# Edits to a minibinder against a DUF4398 domain-containing protein

The target is a DUF4398 domain-containing protein.

Target sequence: MKQMLMWMAASLTVFLVGLGCSSTHQLATETIYDAKVQIEAAKTSDAQNLAPQELADAEQMLGRSEEMLNEGKETEAYRLGMRAQLKARIAAALAVANQLEAKASSTEEELELKLKAAAAAHRDLEQAEQELEELQSTPEE

Starting binder: DDAKKKIKAAKKALAALYSAIREIAKIVDDLEDDDPDDEDEDEFKKLVSELMKLVDAILDEAKKIQKKIKKLEKKA

A model of the two together, with the target as the first chain:
């Protein structure tokens, strides 16, 4: 177990030659991964259509974070990755809110149509009851 | 008529949640990248983490509203 952890740390250090800040590199790498996960979650909520600016901002910040990490600017990569993750969460939340508003409006419209149909049926029933009552009450019969 | 009032309340609650998310987005847009000291890094991490928790809480509240809308949809 110690050998595997050392191998993983050595691999990350070799990949980012010249920095010597392997714990900061791991933090930035994990943050970038988390941002990618949140961007995909936002896309699952249809943020491409429902929160496109926030999703695009998150993707741009993620790209800049990856560039900073490749340049050995690990603190900048971490900060951009954290912002990308937050923007992706915001994009997902806005997308969900927009979906629910559209669903609420559609349900309201369906209810309105059903209430109009029920009112029309009720009036037709009242008219039929009046006609039946007139037939039963007509003195000529 | 009761279902109509409940759906209007749900839309009002969603508008409030949307407005809260927009305010959080403005806070995020006002974050500055160019503060270099170590206290700013800790404050940045705390602020972003608290904003993530707040967005998650708002999303959880939206899911409760979703369940209410689904119940009303079955009656419609």
């Amino acid at each position: 177990m110690k050998q595997m952890l050392m191998w993983m740390a050595a691999s990350l250090t070799v990949f980012l030659v010249g920095l010597g800040c392997s714990s900061t590199h791991q933090l930035a790498t994990e943050t970038i991964y988390d941002a990618k996960v949140q961007i995909e979650a936002a896309k699952t909520s249809d943020a491409q259509n429902l929160a496109p600016q926030e999703l695009a901002d998150a993707e741009q910040m993620l790209g800049r974070s990856e560039e900073m990490l490749n340049e050995g600017k690990e603190t900048e990569a971490y900060r951009l990755g954290m912002r990308a993750q937050l923007k992706a969460r915001i994009a997902a939340a806005l997308a969900v809110a927009n979906q629910l508003e559209a669903k609420a409006s559609s349900t309201e419209e369906e209810l309105e149509l059903k209430l109009k149909a029920a009112a029309a049926a009720h009036r037709d029933l009242e008219q039929a009851e009046q006609e039946l009552e007139e037939l039963q009450s007509t003195p000529e019969e | 008529d009761d279902a109509k009032k409940k759906i209007k309340a749900a839309k009002k609650a969603l508008a409030a949640l949307y407005s809260a998310i927009r305010e959080i987005a403005k806070i995020v847009d006002d974050l500055e990248d160019d503060d270099p000291d170590d206290e700013d890094e800790d404050e940045f991490k705390k602020l972003v983490s608290e904003l993530m928790k707040l967005v998650d809480a708002i999303l959880d509240e939206a899911k409760k509203i979703q369940k209410k809308i689904k119940k009303l949809e079955k009656k419609a």

Every structure and binding outcome described here is a computational prediction, not a measurement.

## Trial 1: A25F and D56Q

The starting binder is the first reference against which edits are compared. Its Ala25, in helix 1, rests against target Ile90, and its Asp56, in helix 2, forms a salt bridge with target Arg89. With A25F and D56Q, predicted affinity falls, and the reference is kept. The variant has no reliable placement on the target, so its contacts are unknown. A phenyl ring may crowd Ile90, and neutral glutamine cannot pair charges with Arg89, but the two effects cannot be separated.

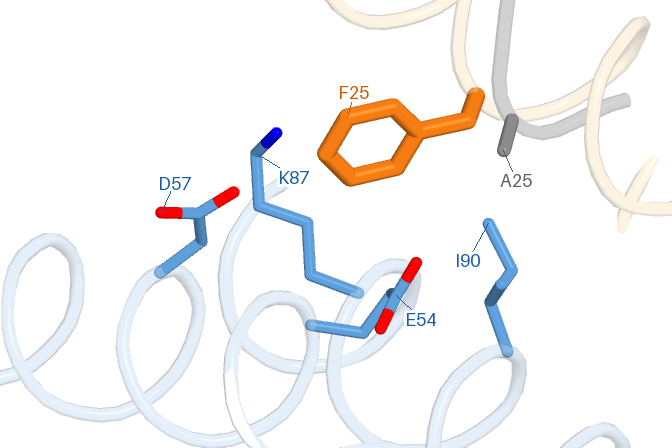
A25F with target Glu54, Asp57, Lys87 and Ile90; in the close-ups, the old side chain is gray, the new one orange and the target's residues blue. In every panel, a dashed line is a polar contact in that particular model; the text counts only contacts that most of the models share.

## Trial 2: A3N and E32Q

Binder Ala3, at the start of helix 1, grazes target Leu111, while Glu32, in the loop between the helices, has no consistent partner. The combination of A3N and E32Q is computed to be unfavorable and is dropped. No dependable bound structure emerges. Polar asparagine may be a poor neighbor for leucine, though such sparse contacts explain little.

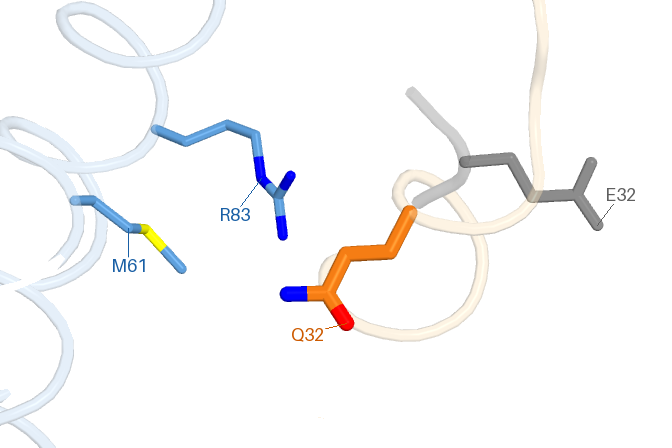
E32Q with target Met61 and Arg83.

## Trial 3: K45N

K45N shortens a lysine in binder helix 2 that only brushes target Tyr78 and Met82. The variant is less likely to bind, by the model, and the reference stands. Its position on the target is uncertain. Asparagine lacks lysine's long hydrocarbon stem and is a weaker helix former, and either could matter beside this largely nonpolar patch.

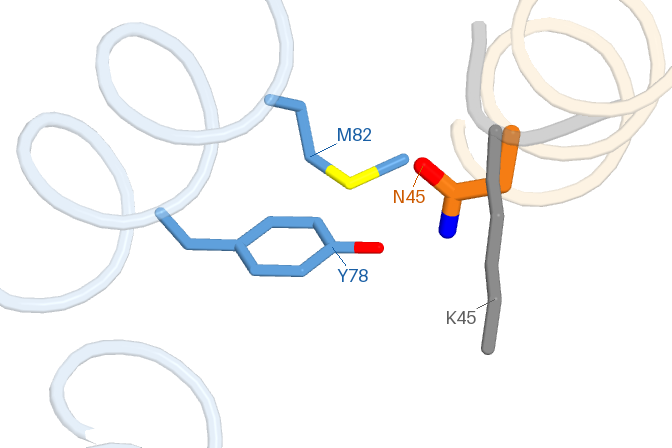
K45N with target Tyr78 and Met82.

## Trial 4: D33A

D33A removes a carboxylate from the binder's loop, where Asp33 makes no lasting contact with the target. The edit is predicted to be damaging and is not retained. The model cannot place the variant with confidence, and direct contacts do not explain the loss. The acidic loop may be attracted to target Arg79 and Arg83 from a distance.

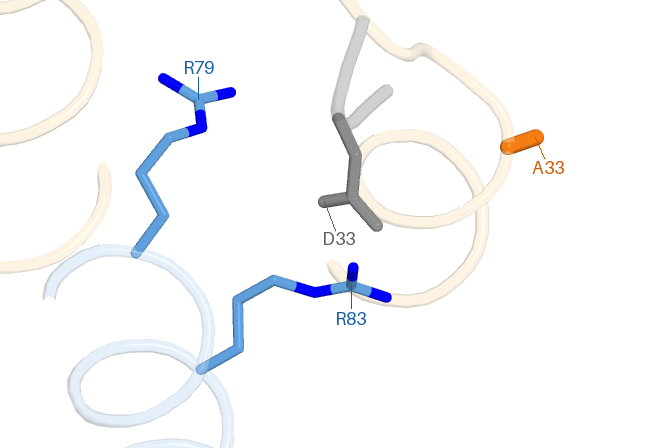
D33A with target Arg79 and Arg83.

## Trial 5: D29E

Asp29, near the end of binder helix 1, forms a salt bridge with target Lys87. D29E keeps the charge and adds one methylene group. Predicted affinity falls, leaving the reference unchanged. No trustworthy complex is obtained, but since the charge is the same, the likely issue is the extra reach or flexibility of glutamate.

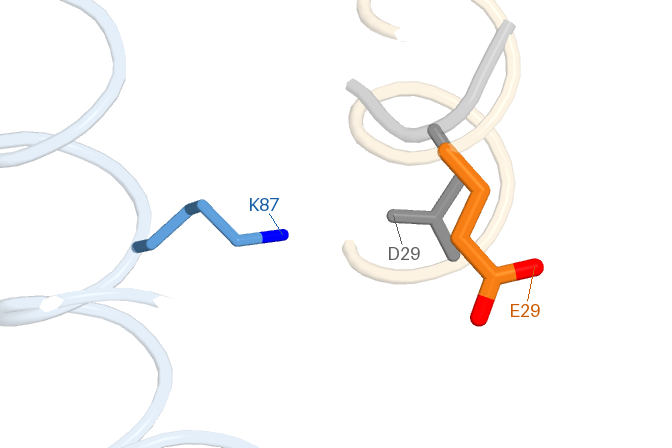
D29E with target Lys87.

## Trial 6: Q66N and E73Q

Both edits lie in the later turns of binder helix 2. Gln66 packs against target Leu100, and Glu73 pairs with target Lys103 while sitting near the like-charged Glu110. Together, Q66N and E73Q are predicted to be advantageous, and the variant becomes the reference.

Asn66 keeps the Leu100 contact and adds a hydrogen bond to Lys103. Gln73 lies against target Lys103 and Thr107, hydrogen bonding to the threonine. Elsewhere, binder Lys11 loses its salt bridge to target Glu101. Neutral amides plausibly suit this region of mixed charge because they offer hydrogen bonds without repelling Glu110, although neither edit can take the credit alone.

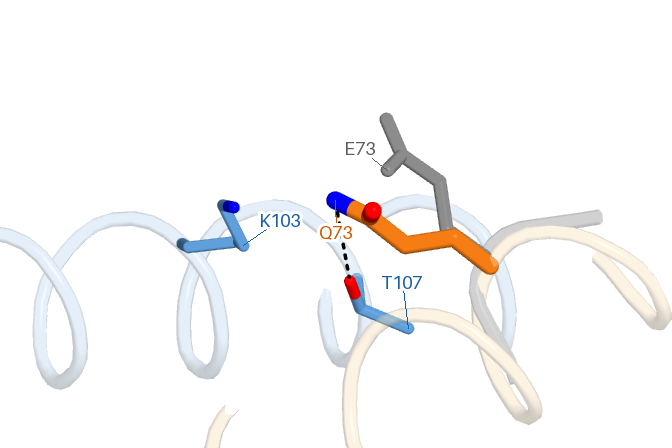
E73Q with target Lys103 and Thr107.

## Trial 7: E32Q

In the new reference, binder Glu32 reaches from the loop to touch target Met61 and Arg83 and form a salt bridge with Lys87. E32Q, now made alone, is predicted to be tolerated, with no clear gain, so glutamate stays. Gln32 only skims Arg83, and binder Lys70 moves close to the like-charged target Lys103. The loop's salt bridge appears dispensable. This casts suspicion on A3N in trial 2, although that trial used a different reference.

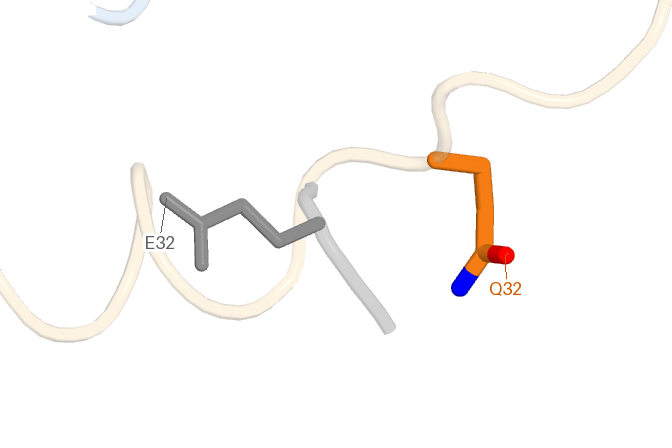
E32Q, with no target residue near enough to be drawn.

## Trial 8: D35M and F44L

Binder Asp35 is a loop residue without a regular partner, whereas Phe44 in helix 2 packs against target Arg79, Met82 and Arg83. With D35M and F44L, predicted affinity falls sharply, and both are discarded. The bound arrangement is unresolved. Leucine probably covers the methionine and the arginine stems less well than a broad aromatic ring, but the loss of loop charge may also contribute.

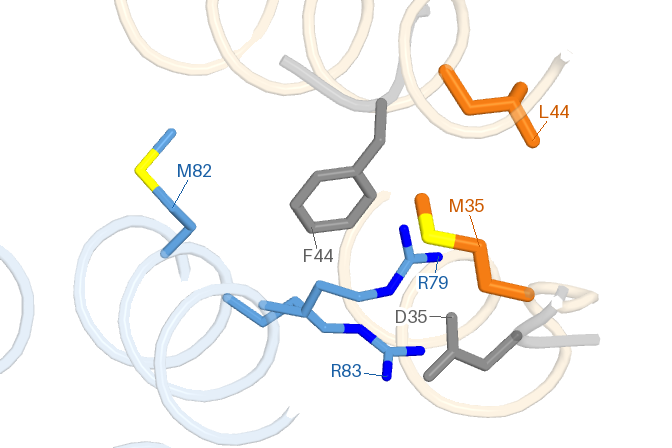
F44L and D35M with target Arg79, Met82 and Arg83.

## Trial 9: L14Y and L72P

Leu14 in binder helix 1 packs against target Leu100, and Leu72, late in helix 2, makes slight contact with target Thr107. L14Y with L72P is computed to be unfavorable, and the reference holds. The prediction settles on no convincing complex. Tyrosine may be too large for the leucine's place, while proline, lacking a backbone NH, may disrupt the helix beside binder Gln73.

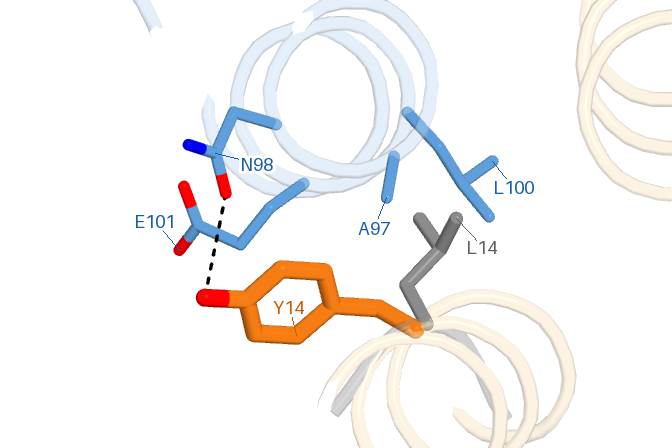
L14Y with target Ala97, Asn98, Leu100 and Glu101.

## Trial 10: A3I and Q73E

A3I enlarges the binder alanine that now rests on target Leu111. Q73E restores the starting glutamate in place of the glutamine that contacts target Lys103 and hydrogen bonds to Thr107. By the model, this variant is much less likely to bind, and it is set aside. Its contacts cannot be read reliably. Renewed repulsion from target Glu110 would fit trial 6, but isoleucine could also crowd Leu111. Both replacements of Ala3 are larger and accompany a predicted loss, though neither is tested alone.

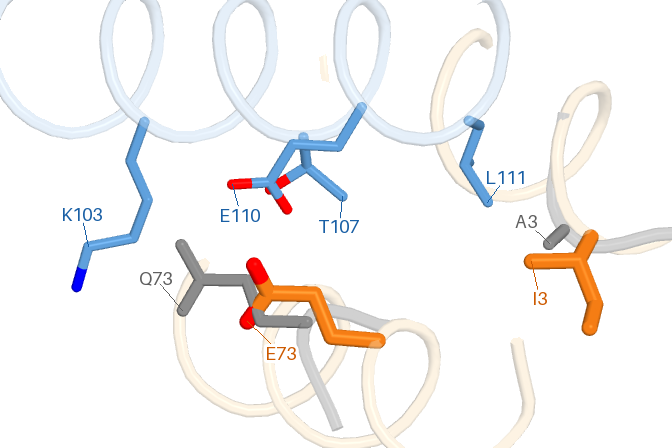
Q73E and A3I with target Lys103, Thr107, Glu110 and Leu111.

## Trial 11: E41M and K45M

These edits replace charged residues one turn apart near the start of binder helix 2. Glu41 lies against target Arg79 and forms a salt bridge with it, and Lys45 lightly touches target Tyr78. Predicted affinity rises with E41M and K45M, and both pass into the reference.

Met41 packs against Tyr78 and Arg79, and Met45 against Tyr78 and target Met82. Covering this patch with flexible, nonpolar side chains seems to outweigh the lost salt bridge. That reading also fits trial 3, in which short, polar asparagine at position 45 lowers predicted affinity.

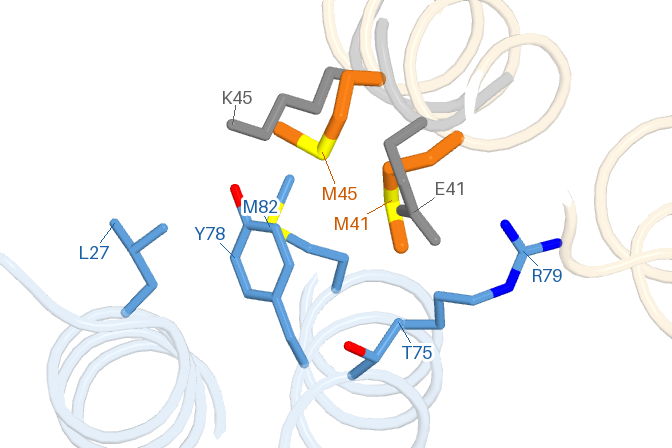
E41M and K45M with target Leu27, Thr75, Tyr78, Arg79 and Met82.

## Trial 12: F44L and L51I

In binder helix 2, Phe44 still contacts target Arg79, Met82 and Arg83, and Leu51 meets target Leu86. F44L combined with L51I is predicted to be severely damaging, so neither is adopted. No credible docked structure results. F44L is shared with the large loss in trial 8, which suggests that the ring matters. It is never isolated, however, and isoleucine's branch near the backbone could disturb packing against Leu86.

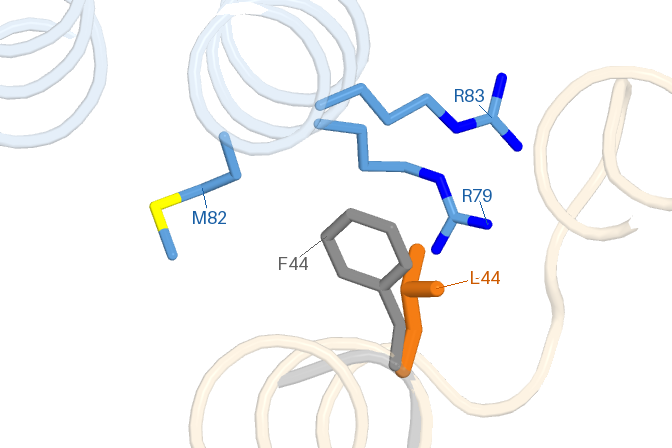
F44L with target Arg79, Met82 and Arg83.

## Trial 13: L14W and E32T

L14W puts tryptophan where binder Leu14 meets target Leu100, and E32T shortens the loop glutamate that touches target Met61 and Arg83. The pair is computed to be strongly unfavorable, and the reference is retained. The model gives no firm picture of the complex. Position 32 accepts glutamine in trial 7, and tyrosine at position 14 accompanies a loss in trial 9, so crowding by tryptophan is the likelier cause. An effect of threonine is not excluded.

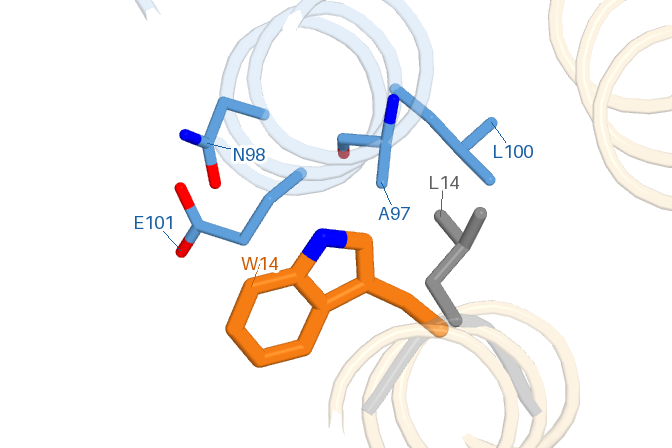
L14W with target Ala97, Asn98, Leu100 and Glu101.

## Trial 14: A25D and D42P

Binder Ala25 sits against target Ile90, while Asp42, near the start of helix 2, has no persistent target contact. A25D with D42P yields a design that is more likely to bind, by the model, and it becomes the reference.

Asp25 keeps the Ile90 contact and gains a salt bridge to target Lys87, at the price of lying near the acidic target Glu54. Pro42 remains clear of the target. The Lys87 interaction is a plausible source of the gain, but an indirect effect at position 42 is also possible. Proline is generally easier to accommodate in a helix's first turn than at a late position such as 72.

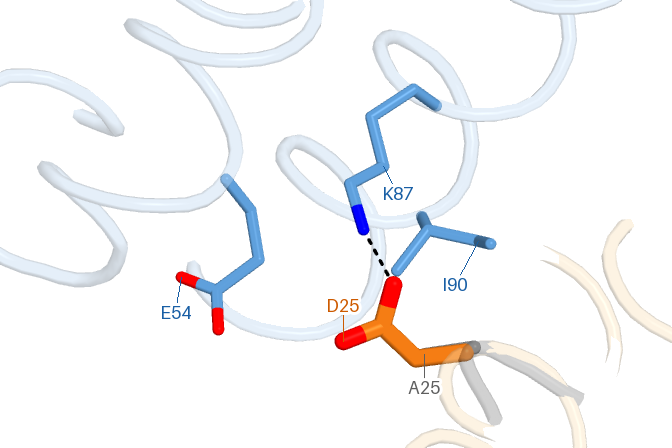
A25D with target Glu54, Lys87 and Ile90.

## Trial 15: P36R and P42V

Binder Pro36 lies in the loop against target Arg79, and Pro42 has no target partner. Replacing them through P36R and P42V leaves predicted affinity about the same, and the reference keeps both prolines. Neither new residue engages the target consistently. Unless the edits offset each other, neither the Pro36 contact nor proline itself at position 42 seems essential.

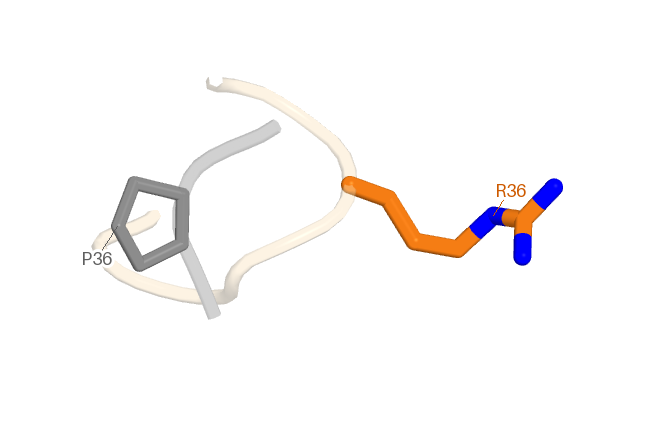
P36R, with no target residue within drawing range.

## Trial 16: I21L and N66I

Ile21 in binder helix 1 packs against target Ala93 and Leu94. Asn66 in helix 2 touches target Leu100 and hydrogen bonds to Lys103. With I21L and N66I, predicted affinity falls steeply, and the variant is rejected.

Leu21 keeps the same partners, and Ile66 still meets Leu100 but cannot make the hydrogen bond. Contacts also shift elsewhere: binder Leu14 gains target Ala97 and Glu101, and binder Val55 gains target Ile90, while binder Ile7 loses target Ala104 and binder Lys11 loses its hydrogen bond to target Ser105. The missing hydrogen bonds and a change in how helix 1 sits may both contribute, and the added packing does not appear to compensate.

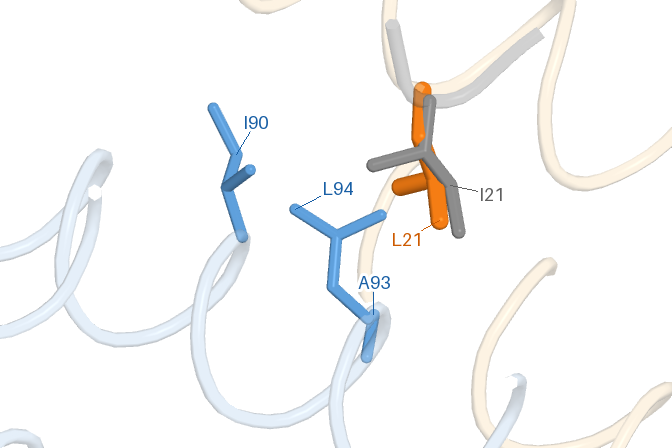
I21L with target Ile90, Ala93 and Leu94.

## Trial 17: D25S and V48A

Binder Asp25 pairs with target Lys87, touches Ile90 and lies near Glu54. Val48 in binder helix 2 packs against target Met82 and Leu86. D25S with V48A is predicted to be tolerated but no better, so the reference is unchanged.

Ser25 hydrogen bonds to Lys87 and keeps Ile90, whereas Ala48 hardly reaches its partners. Binder Ile21 gains target Ile90, and binder Val28 gains target Arg83 and Lys87. Meanwhile, binder Met41 loses target Arg79, and binder Phe44 loses Arg83. Closer packing along helix 1 may offset looser packing along helix 2.

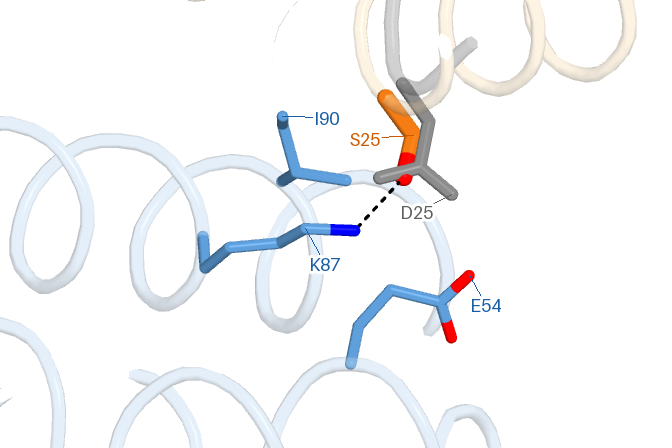
D25S with target Glu54, Lys87 and Ile90.

## Trial 18: D25N

D25N removes the charge from the binder aspartate between target Lys87 and Glu54 while nearly preserving its shape against Ile90. The variant is about as likely to bind, by the model, and aspartate is kept. Asn25 hydrogen bonds to Lys87 and still touches Ile90. Giving up the salt bridge is probably balanced by relief from Glu54 repulsion. Together with the serine variant, this suggests that a small polar group able to reach Lys87 is sufficient.

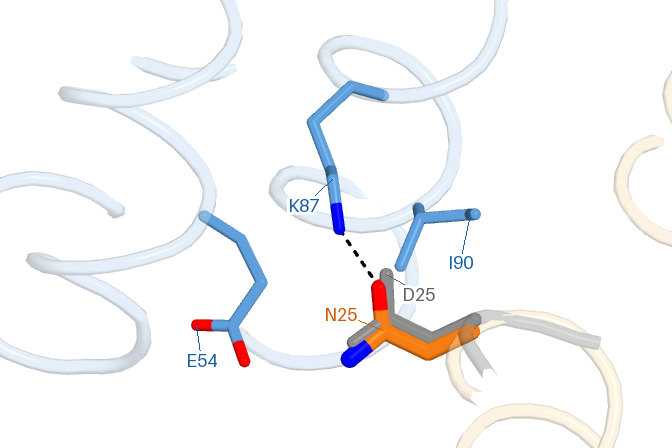
D25N with target Glu54, Lys87 and Ile90.

## Trial 19: V55I

Val55, midway along binder helix 2, packs against target Arg89. V55I enlarges it by one carbon and retains the branch near the backbone. The edit is computed to be favorable and enters the reference. Ile55 has the same partner, so no new contact accounts for the gain. The longer side chain may fill the space along the arginine's hydrocarbon stem more completely.

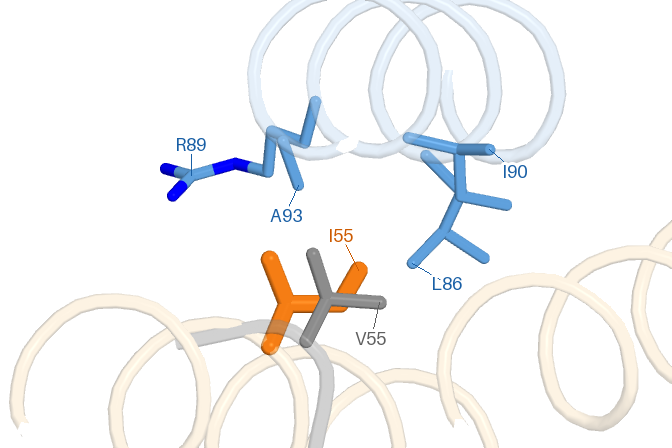
V55I with target Leu86, Arg89, Ile90 and Ala93.

## The best design

The trial 19 variant is the best overall, carrying A25D, E41M, D42P, K45M, V55I, Q66N and E73Q. Its predicted affinity is far above that of the starting binder, and its interface is modelled with confidence.

Final binder: DDAKKKIKAAKKALAALYSAIREIDKIVDDLEDDDPDDEDMPEFMKLVSELMKLIDAILDEAKKINKKIKKLQKKA

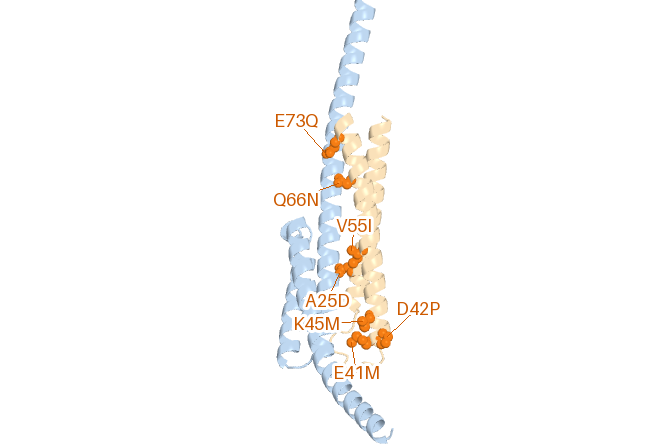
The whole final complex, with the target pale blue, the binder pale orange and the side chains that differ from the start shown as orange spheres.

## What the target wants from a binder

The predictions favor two helices that cover the target's long strip of Met82, Leu86, Ile90, Ala93, Leu94, Leu100 and Ala104. Binder Ile7, Leu14, Tyr18, Ile21, Ile24 and Val28 supply this packing from helix 1, and Phe44, Val48, Leu51, Met52, Leu59 and Ile69 from helix 2. The results support an aromatic ring at binder position 44, isoleucine at 55 against target Arg89, and the methionine pair at 41 and 45 near target Tyr78.

Around this strip, the favored design matches charges: binder Lys4 with target Glu112, Lys11 with Glu101 and Glu108, Arg22 with Glu54, Asp29 with Lys87, Asp40 with Arg79, and Asp56 with Arg89. Where the target's charges are mixed, neutral polar groups serve well in the model. Binder Asn66 and Gln73 hydrogen bond to target Lys103 and Thr107, and position 25 accepts aspartate, asparagine or serine beside target Lys87.

The predictions argue most directly against asparagine at binder position 45, glutamate at 29 and alanine at 33, each tested alone in the starting design. Paired edits also caution against aromatic rings at 14 or 25, larger residues at 3, leucine at 44, isoleucine at 66, proline at 72 and a negative charge at 73 near target Glu110.